# A nanobody against a porin from Aliikangiella coralliicola

The starting design is a nanobody (VHH) that sits on its target, a porin from Aliikangiella coralliicola, mainly through its CDR3 loop.

Target sequence: MRVHMKYKSITFTPLLLSSVVSPCVMAGDNEFGASATIVSQYLFRGFDLSDEDPAVQGDISLDHSSGLWFSLWASTYDVVTDDGVEIDIAGGYSHEISDNVSVSVGFTEYTYTGDTDSTTEFNIGASFHDFSITYYSDQDLDADYIELGYEIAINNKSSLTLHAGRLDFDAGGDNNDYSITYAYDLTDNAQFFVAYSSNDLDIPGAEDYFIGGFTFTF

Starting design: QVQLVESGGGLVQAGGSLRLSCAASGNIHSNRVWGWYRQTPGSQRELVATIPSDSGAGAGNTNYVDSVKGRFTISGDNAKNTVYLQMSSLKPEDTAVYYCNLGRYFRGGYVVPDYWGQGTQVTVSS

Predicted starting complex, target first:
Amino acid sequence: MRVHMKYKSITFTPLLLSSVVSPCVMAGDNEFGASATIVSQYLFRGFDLSDEDPAVQGDISLDHSSGLWFSLWASTYDVVTDDGVEIDIAGGYSHEISDNVSVSVGFTEYTYTGDTDSTTEFNIGASFHDFSITYYSDQDLDADYIELGYEIAINNKSSLTLHAGRLDFDAGGDNNDYSITYAYDLTDNAQFFVAYSSNDLDIPGAEDYFIGGFTFTF
Amino acid sequence: QVQLVESGGGLVQAGGSLRLSCAASGNIHSNRVWGWYRQTPGSQRELVATIPSDSGAGAGNTNYVDSVKGRFTISGDNAKNTVYLQMSSLKPEDTAVYYCNLGRYFRGGYVVPDYWGQGTQVTVSS
């Protein structure tokens, strides 16, 4: 589960770009957000999806005060079987049970301009203070993913995000991925980040990576 | 459902060669990738080599772990649903149980293991 900080920053985990952003409930009926990211490498759950090359990414989001939200996200990608632009369509519902506890459900439709098949993934998650847990189920890949997240605000301009995840396929096969991300607000509309990611498969495309990038919000 | 059977293991002197084979029974489906892994007691399985199941004799998408590059060659025979590992210049460090695997591409990208064979022992004497 991802919490959407309104106004000045996007709470994101660069290594989990398909993760649903849980909205921070904002004033008004609808809150619109947009961002662009340049990253040294597109990582998804500890997997390299850009052939270790830079990627350009964009996001458009809409968060309603009821807890409903919608997101359109895109990235350049380059994988073994094709390359092009990945376009993710996501939506869901987040509900605050209390000031420090929330629950969420959502979906993501992963689509590609190239030959990679589209997939649909559902998720359910909960957060408690700065800790989160989310379960994902991909209907087309027969794969489950469990994500743990922890957010540490170092000061008004910087944060650390800890991440751990486990991917399982119904037919067998699994791996764990871990990351730590440092983010620093350069301005109200520009953020710098660096991250270290580890994947215990330790094969080409699922290795240890050090990445960095910039996110611009509009 | 897929069953994988490895063969060709055995005892060989250092510097020698072996050819491992793995045959699949059942429908291996499109969009799969063959893999050879190895394991020594007390360790996790280590990837050795991969080849897409629709390739054949070592198409450009083969991958090897650094320790075997130039010594091992993975190849396939789609007509026989079989993958091979030609191992040359064998070292005592190559001693392990070798497993074949039929994996799947994750989002068009990298291989995640799926079906496993039972393994075949390779022992390289010094």

Residues are numbered sequentially along each chain. Binder F106 and V112 lie against target F47 and F169, binder R107 pairs with target E121 and D138, and the nanobody's framework residue L47 rests on target I203 and P204. All structures and changes in binding here come from computation, not experiment.

## 1. R107->G

Binder R107 forms salt bridges with target E121 and D138, hydrogen-bonds to T119 and rests on F44, Y110 and L141, close to the like-charged R45. What does glycine do here?

Result: The mutation is predicted to diminish binding, and no reliable pose emerges. Losing the salt bridges probably outweighs any relief from repulsion.

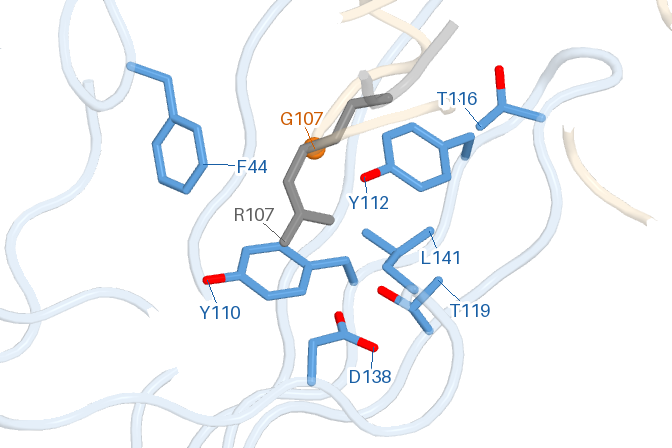
R107->G near target F44, T119 and D138, with the old side chain gray, the new orange and target residues blue. Each close-up shows one of several predicted models, with close polar atoms joined by dashes; some don't hold up in repeat predictions, and the text doesn't count them.

## 2. P113->L

Binder P113 lies against target L201. How does leucine compare?

Result: The modelled interface deteriorates, leaving the nanobody's placement uncertain. Proline's ring may restrain CDR3 in a way leucine cannot.

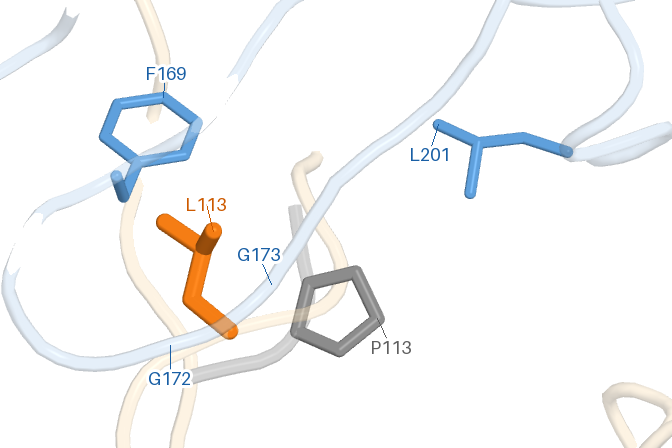
P113->L laid onto the earlier pose, near target F169 and L201.

## 3. V111->F

Binder V111 only grazes target L201 and I203. What happens with the larger phenylalanine?

Result: Predicted binding diminishes, with no dependable pose. Such light contacts do not explain the loss, though the loop may favor a compact, branched residue.

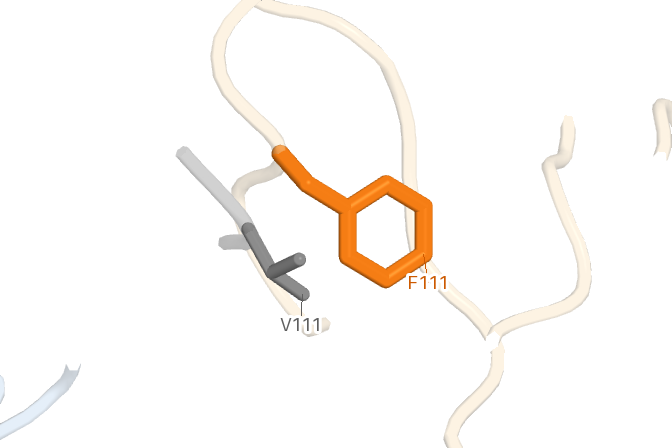
V111->F, with no target residue close enough to draw.

## 4. R104->K/Y105->F

Binder R104 touches target F169 and hydrogen-bonds to the L141 backbone, while binder Y105 meets target V80 and T81. What follows from two conservative swaps?

Result: Together they are predicted to diminish binding. The mutant cannot be placed reliably, and either mutation could be responsible.

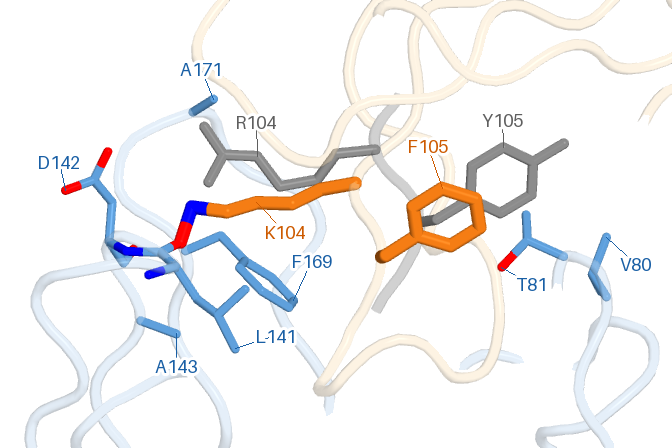
R104->K/Y105->F near target V80, T81, L141 and F169.

## 5. G108->E/D114->I

Binder G108 hydrogen-bonds through its backbone to target T81, and binder D114 brushes target A171 and G172. How do glutamate and isoleucine fare?

Result: The modelled interface deteriorates and the pose is unresolved. Glutamate may crowd the loop or repel target acids, but its effect is not isolated.

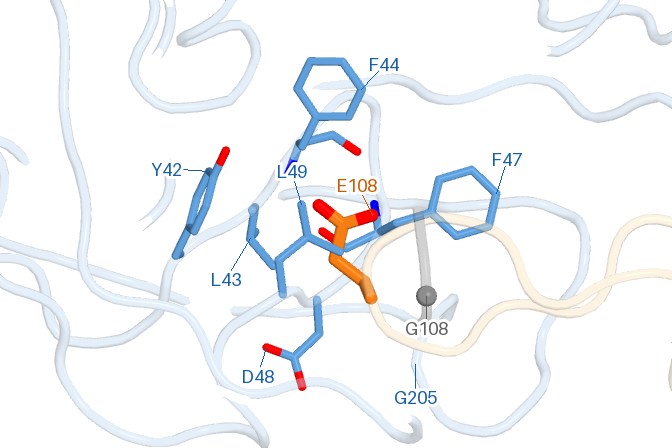
G108->E laid onto the earlier pose, near target F44, F47 and D48.

## 6. Y110->F

Binder Y110 rests against target D48, V80, P204 and G205. What does removing its hydroxyl do?

Result: It is predicted to boost binding greatly, and this mutant replaces the start as the best design so far. The ring now meets target F47, L49 and V79 while keeping G205, suggesting that it settles more easily among hydrophobic side chains without a polar tip.

Elsewhere, binder R32 gains a hydrogen bond to the target A171 backbone, and the binder G108 backbone gains one to target Y112. Target T81 now touches binder N63 and loses binder Y105.

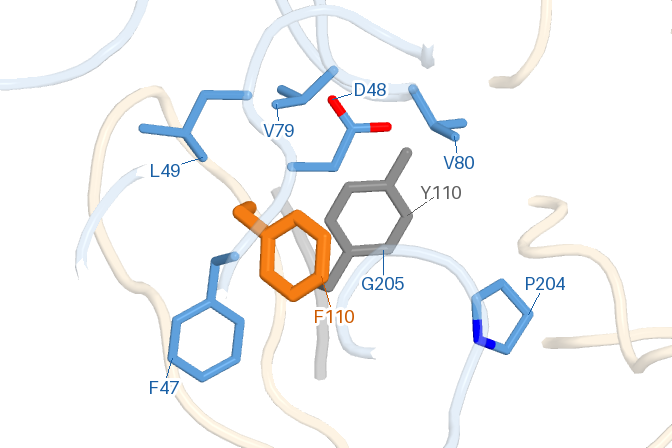
Y110->F near target F47, D48, L49 and V79.

## 7. R104->Y/G108->A

Binder R104 now touches only target F169, and the binder G108 backbone hydrogen-bonds to target Y112 and T116. What do tyrosine and alanine change?

Result: The modelled interface improves, and both mutations carry forward. Binder Y104 covers target F169, A171 and G173, hydrogen-bonding to the G173 backbone. Binder A108 keeps its backbone bonds and adds packing against target Y77 and Y112. Both plausibly fill spare room, though neither can be credited alone.

Binder H29 also reaches target A171, and binder Q44 bonds to target E207, while binder R32 loses its bond.

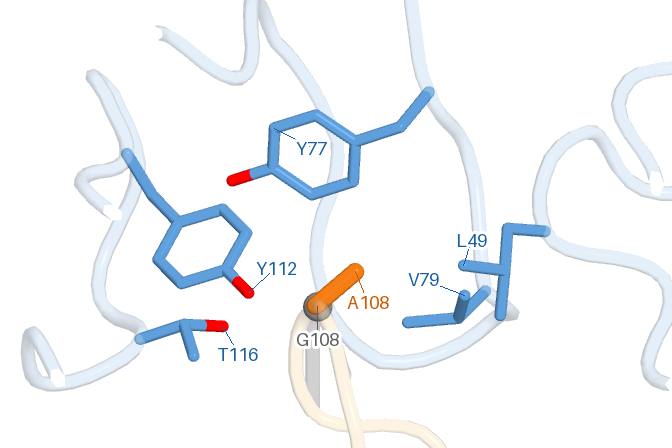
G108->A near target Y77, Y112 and T116.

## 8. F106->V/V112->D

Binder F106 nestles among target F44, F47, L167 and F169, and binder V112 shares target F47 and F169. How do valine and aspartate compare?

Result: Predicted binding diminishes sharply, and no trustworthy pose remains. This hydrophobic patch probably suffers from the lost ring, the added charge, or both.

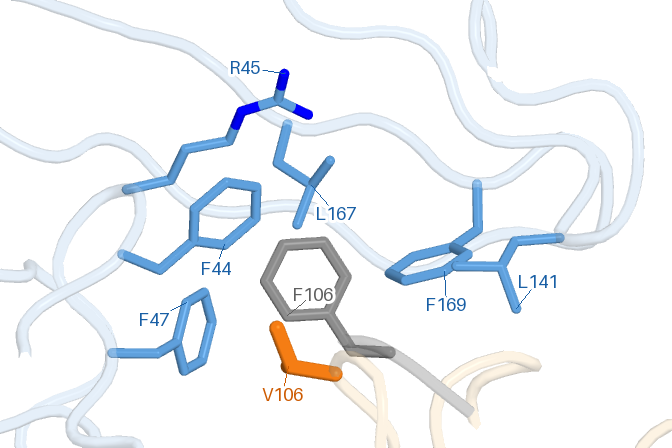
F106->V near target F44, F47, L167 and F169.

## 9. R107->V/G109->H

Binder R107 still pairs with target E121 and D138, while binder G109 skims target V79, T81 and T116. What happens with valine and histidine?

Result: The modelled interface deteriorates severely, with no settled pose. Lost salt bridges would fit mutant 1, and histidine may also crowd the loop.

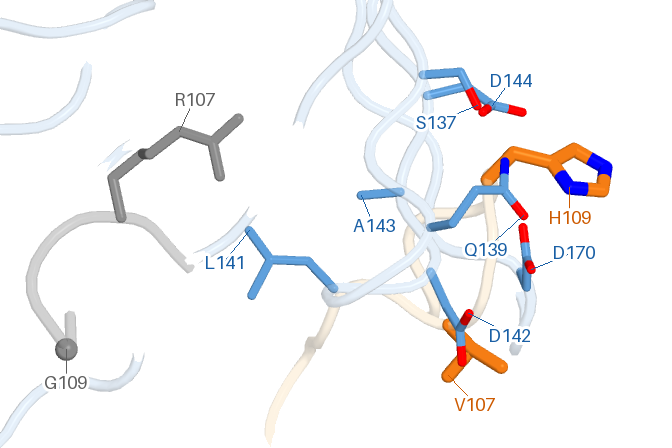
R107->V/G109->H laid onto the earlier pose, near target Q139, L141 and D142.

## 10. V112->Y

Binder V112 contacts target F47 and F169. What does a tyrosine do between them?

Result: Predicted binding is essentially unchanged, so valine stays. Tyrosine adds contacts with target L167, G173 and L201, plus hydrogen bonds to N175 and the D174 backbone. However, binder Y104 loses its hold on target G173, which may cancel the gain.

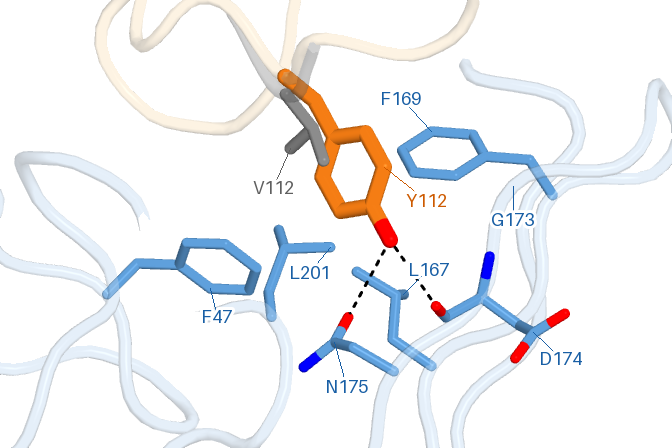
V112->Y near target F47, F169, G173 and N175.

## 11. R32->H

Binder R32, in CDR1, makes only glancing contact with target A171. How does histidine fare?

Result: The swap is predicted to diminish binding greatly. Histidine finds no consistent target contact, but that small loss does not explain so large an effect. Arginine might support the binder's loops or complement the acidic target from a distance.

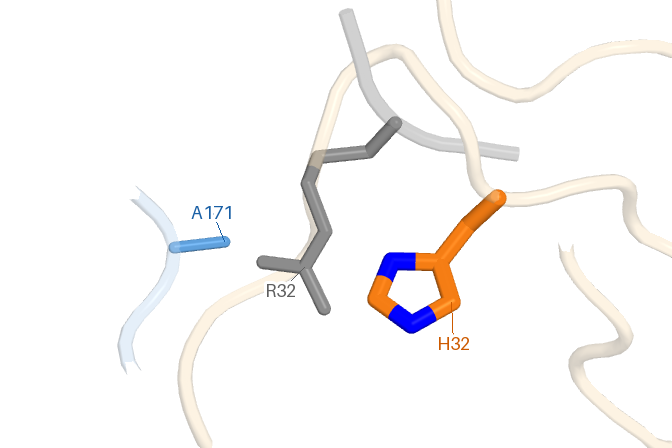
R32->H near target A171.

## 12. D114->A

Binder D114 lightly touches target G173. What follows from trimming it to alanine?

Result: The modelled interface improves, and A114 joins the best design so far. Alanine itself only brushes target G172 and G173. Binder Y104 shifts its hydrogen bonding from the target G173 backbone to those of A171 and G172, binder Q44 switches from target E207 to D202, and binder N31 loses a bond to target D142. A small, uncharged residue may let its neighbors settle against this acidic target.

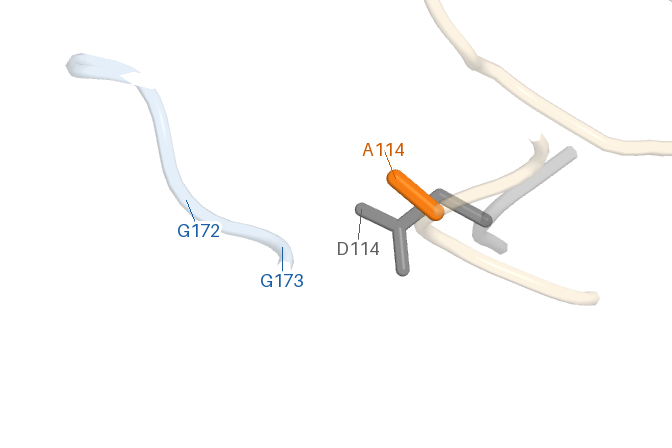
D114->A near target G172 and G173.

## 13. Y104->V/A108->N

Binder Y104 lies along target F169, A171 and G172, and binder A108 meets target Y77 and Y112. What do valine and asparagine bring?

Result: The pair is predicted to diminish binding. Valine retains only target F169, whereas asparagine adds contact with target L49 and a hydrogen bond to E86. Binder N31 and Y115 lose bonds to the target backbone, though binder R32 regains one. Tyrosine's lost reach may be the main cost, but the mutations are not separated.

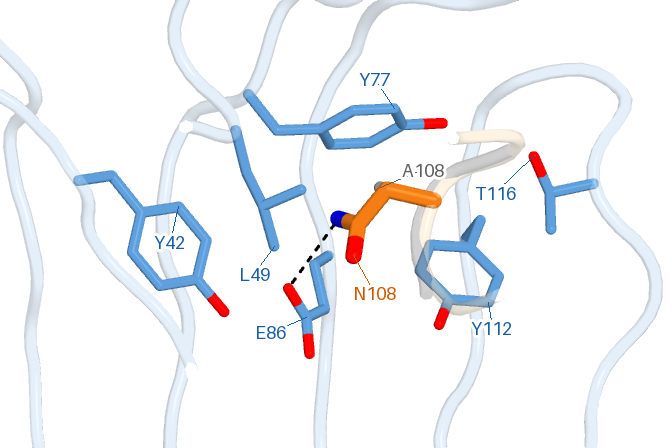
A108->N near target L49, Y77, E86 and Y112.

## 14. V111->Q

Binder V111 sits at the fringe of target T81 and I203. How does polar glutamine compare?

Result: The modelled interface deteriorates. Glutamine only grazes target T81. As with phenylalanine, the contacts reveal little, and valine may mainly shape the loop.

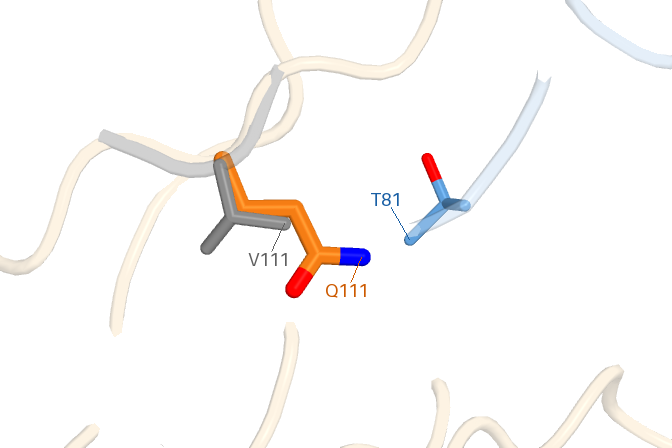
V111->Q near target T81.

## 15. G109->R

The backbone of binder G109 now hydrogen-bonds to target T81 and T116. What happens when it becomes arginine?

Result: Predicted binding diminishes steeply, and the pose becomes uncertain. This bend probably lacks room for a large side chain or needs glycine's flexibility, which also fits mutant 9.

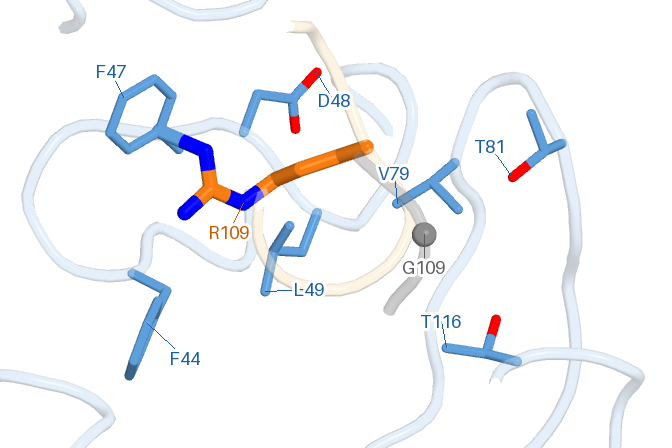
G109->R near target F47, V79, T81 and T116.

## 16. Y104->W/A114->I

Binder Y104 hydrogen-bonds to the target backbone at A171 and G172, and binder A114 skims target G172 and G173. What does enlarging both do?

Result: The modelled interface deteriorates. Tryptophan keeps only the G172 bond of the two, and isoleucine presses against target F169 and G173. Binder F110 loses its packing on target I203, as does binder Y115 on target G172, so the combined bulk may displace neighbors.

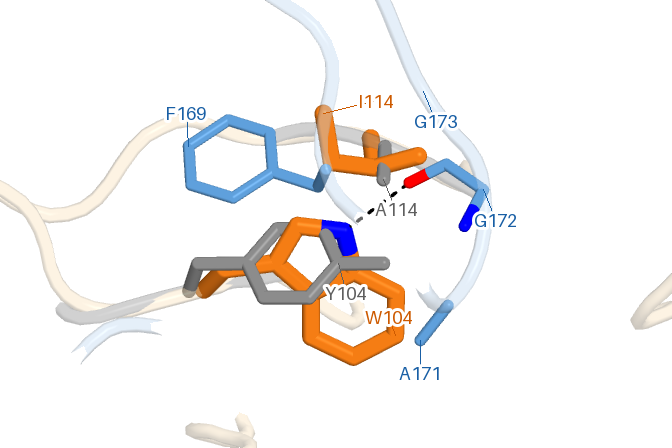
Y104->W/A114->I near target F169, A171, G172 and G173.

## 17. Y115->D

Binder Y115 rests on target G172 and hydrogen-bonds to the A171 backbone. How does aspartate fare?

Result: Predicted binding holds about level, and tyrosine stays. Aspartate makes no lasting target contact, and binder N31 loses its bond to the target D140 backbone, suggesting that these interactions contribute little.

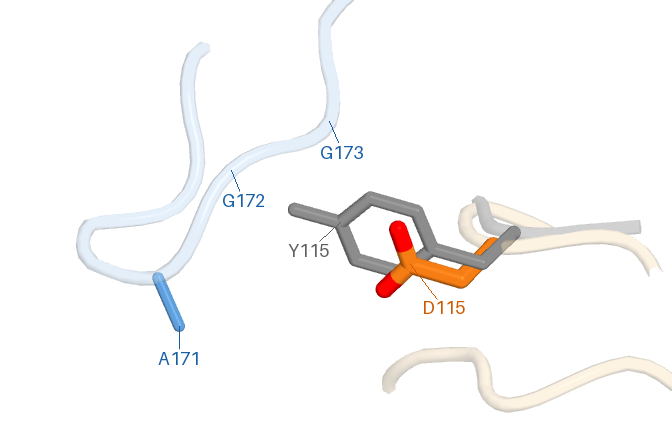
Y115->D near target A171, G172 and G173.

## What does this target want from a binder?

The best design overall carries R104->Y/G108->A/Y110->F/D114->A, and its modelled interface is confidently placed and greatly improved over the start.

Final design: QVQLVESGGGLVQAGGSLRLSCAASGNIHSNRVWGWYRQTPGSQRELVATIPSDSGAGAGNTNYVDSVKGRFTISGDNAKNTVYLQMSSLKPEDTAVYYCNLGYYFRAGFVVPAYWGQGTQVTVSS

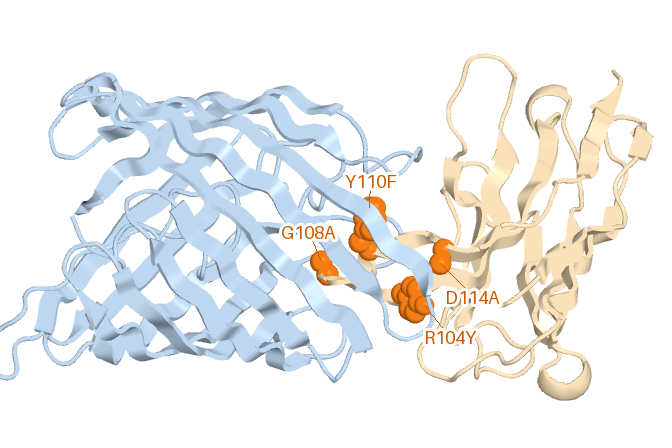
The final complex, with the target pale blue, the binder pale orange and side chains that differ from the start as orange spheres.

The predictions favor a CDR3 that covers the target's hydrophobic patch around F44, F47, L49 and F169. Binder F106, F110 and V112 do this, with phenylalanine strongly preferred over tyrosine at 110 and tyrosine tolerated at 112. Beside them, binder R107 supplies a positive charge for target E121 and D138.

They also favor small binder residues where the loop approaches the target: glycine at 109 and alanine at 114. Alanine at 108 and tyrosine at 104, which reaches the target backbone, are supported as a pair. Binder R32, V111 and P113 are worth keeping despite modest contacts.

The changes to avoid in these models are removing binder R107, adding bulk at 109, and shrinking F106 while placing an acid at 112. Extra contacts alone are no guarantee, since a larger side chain can cost its neighbors theirs.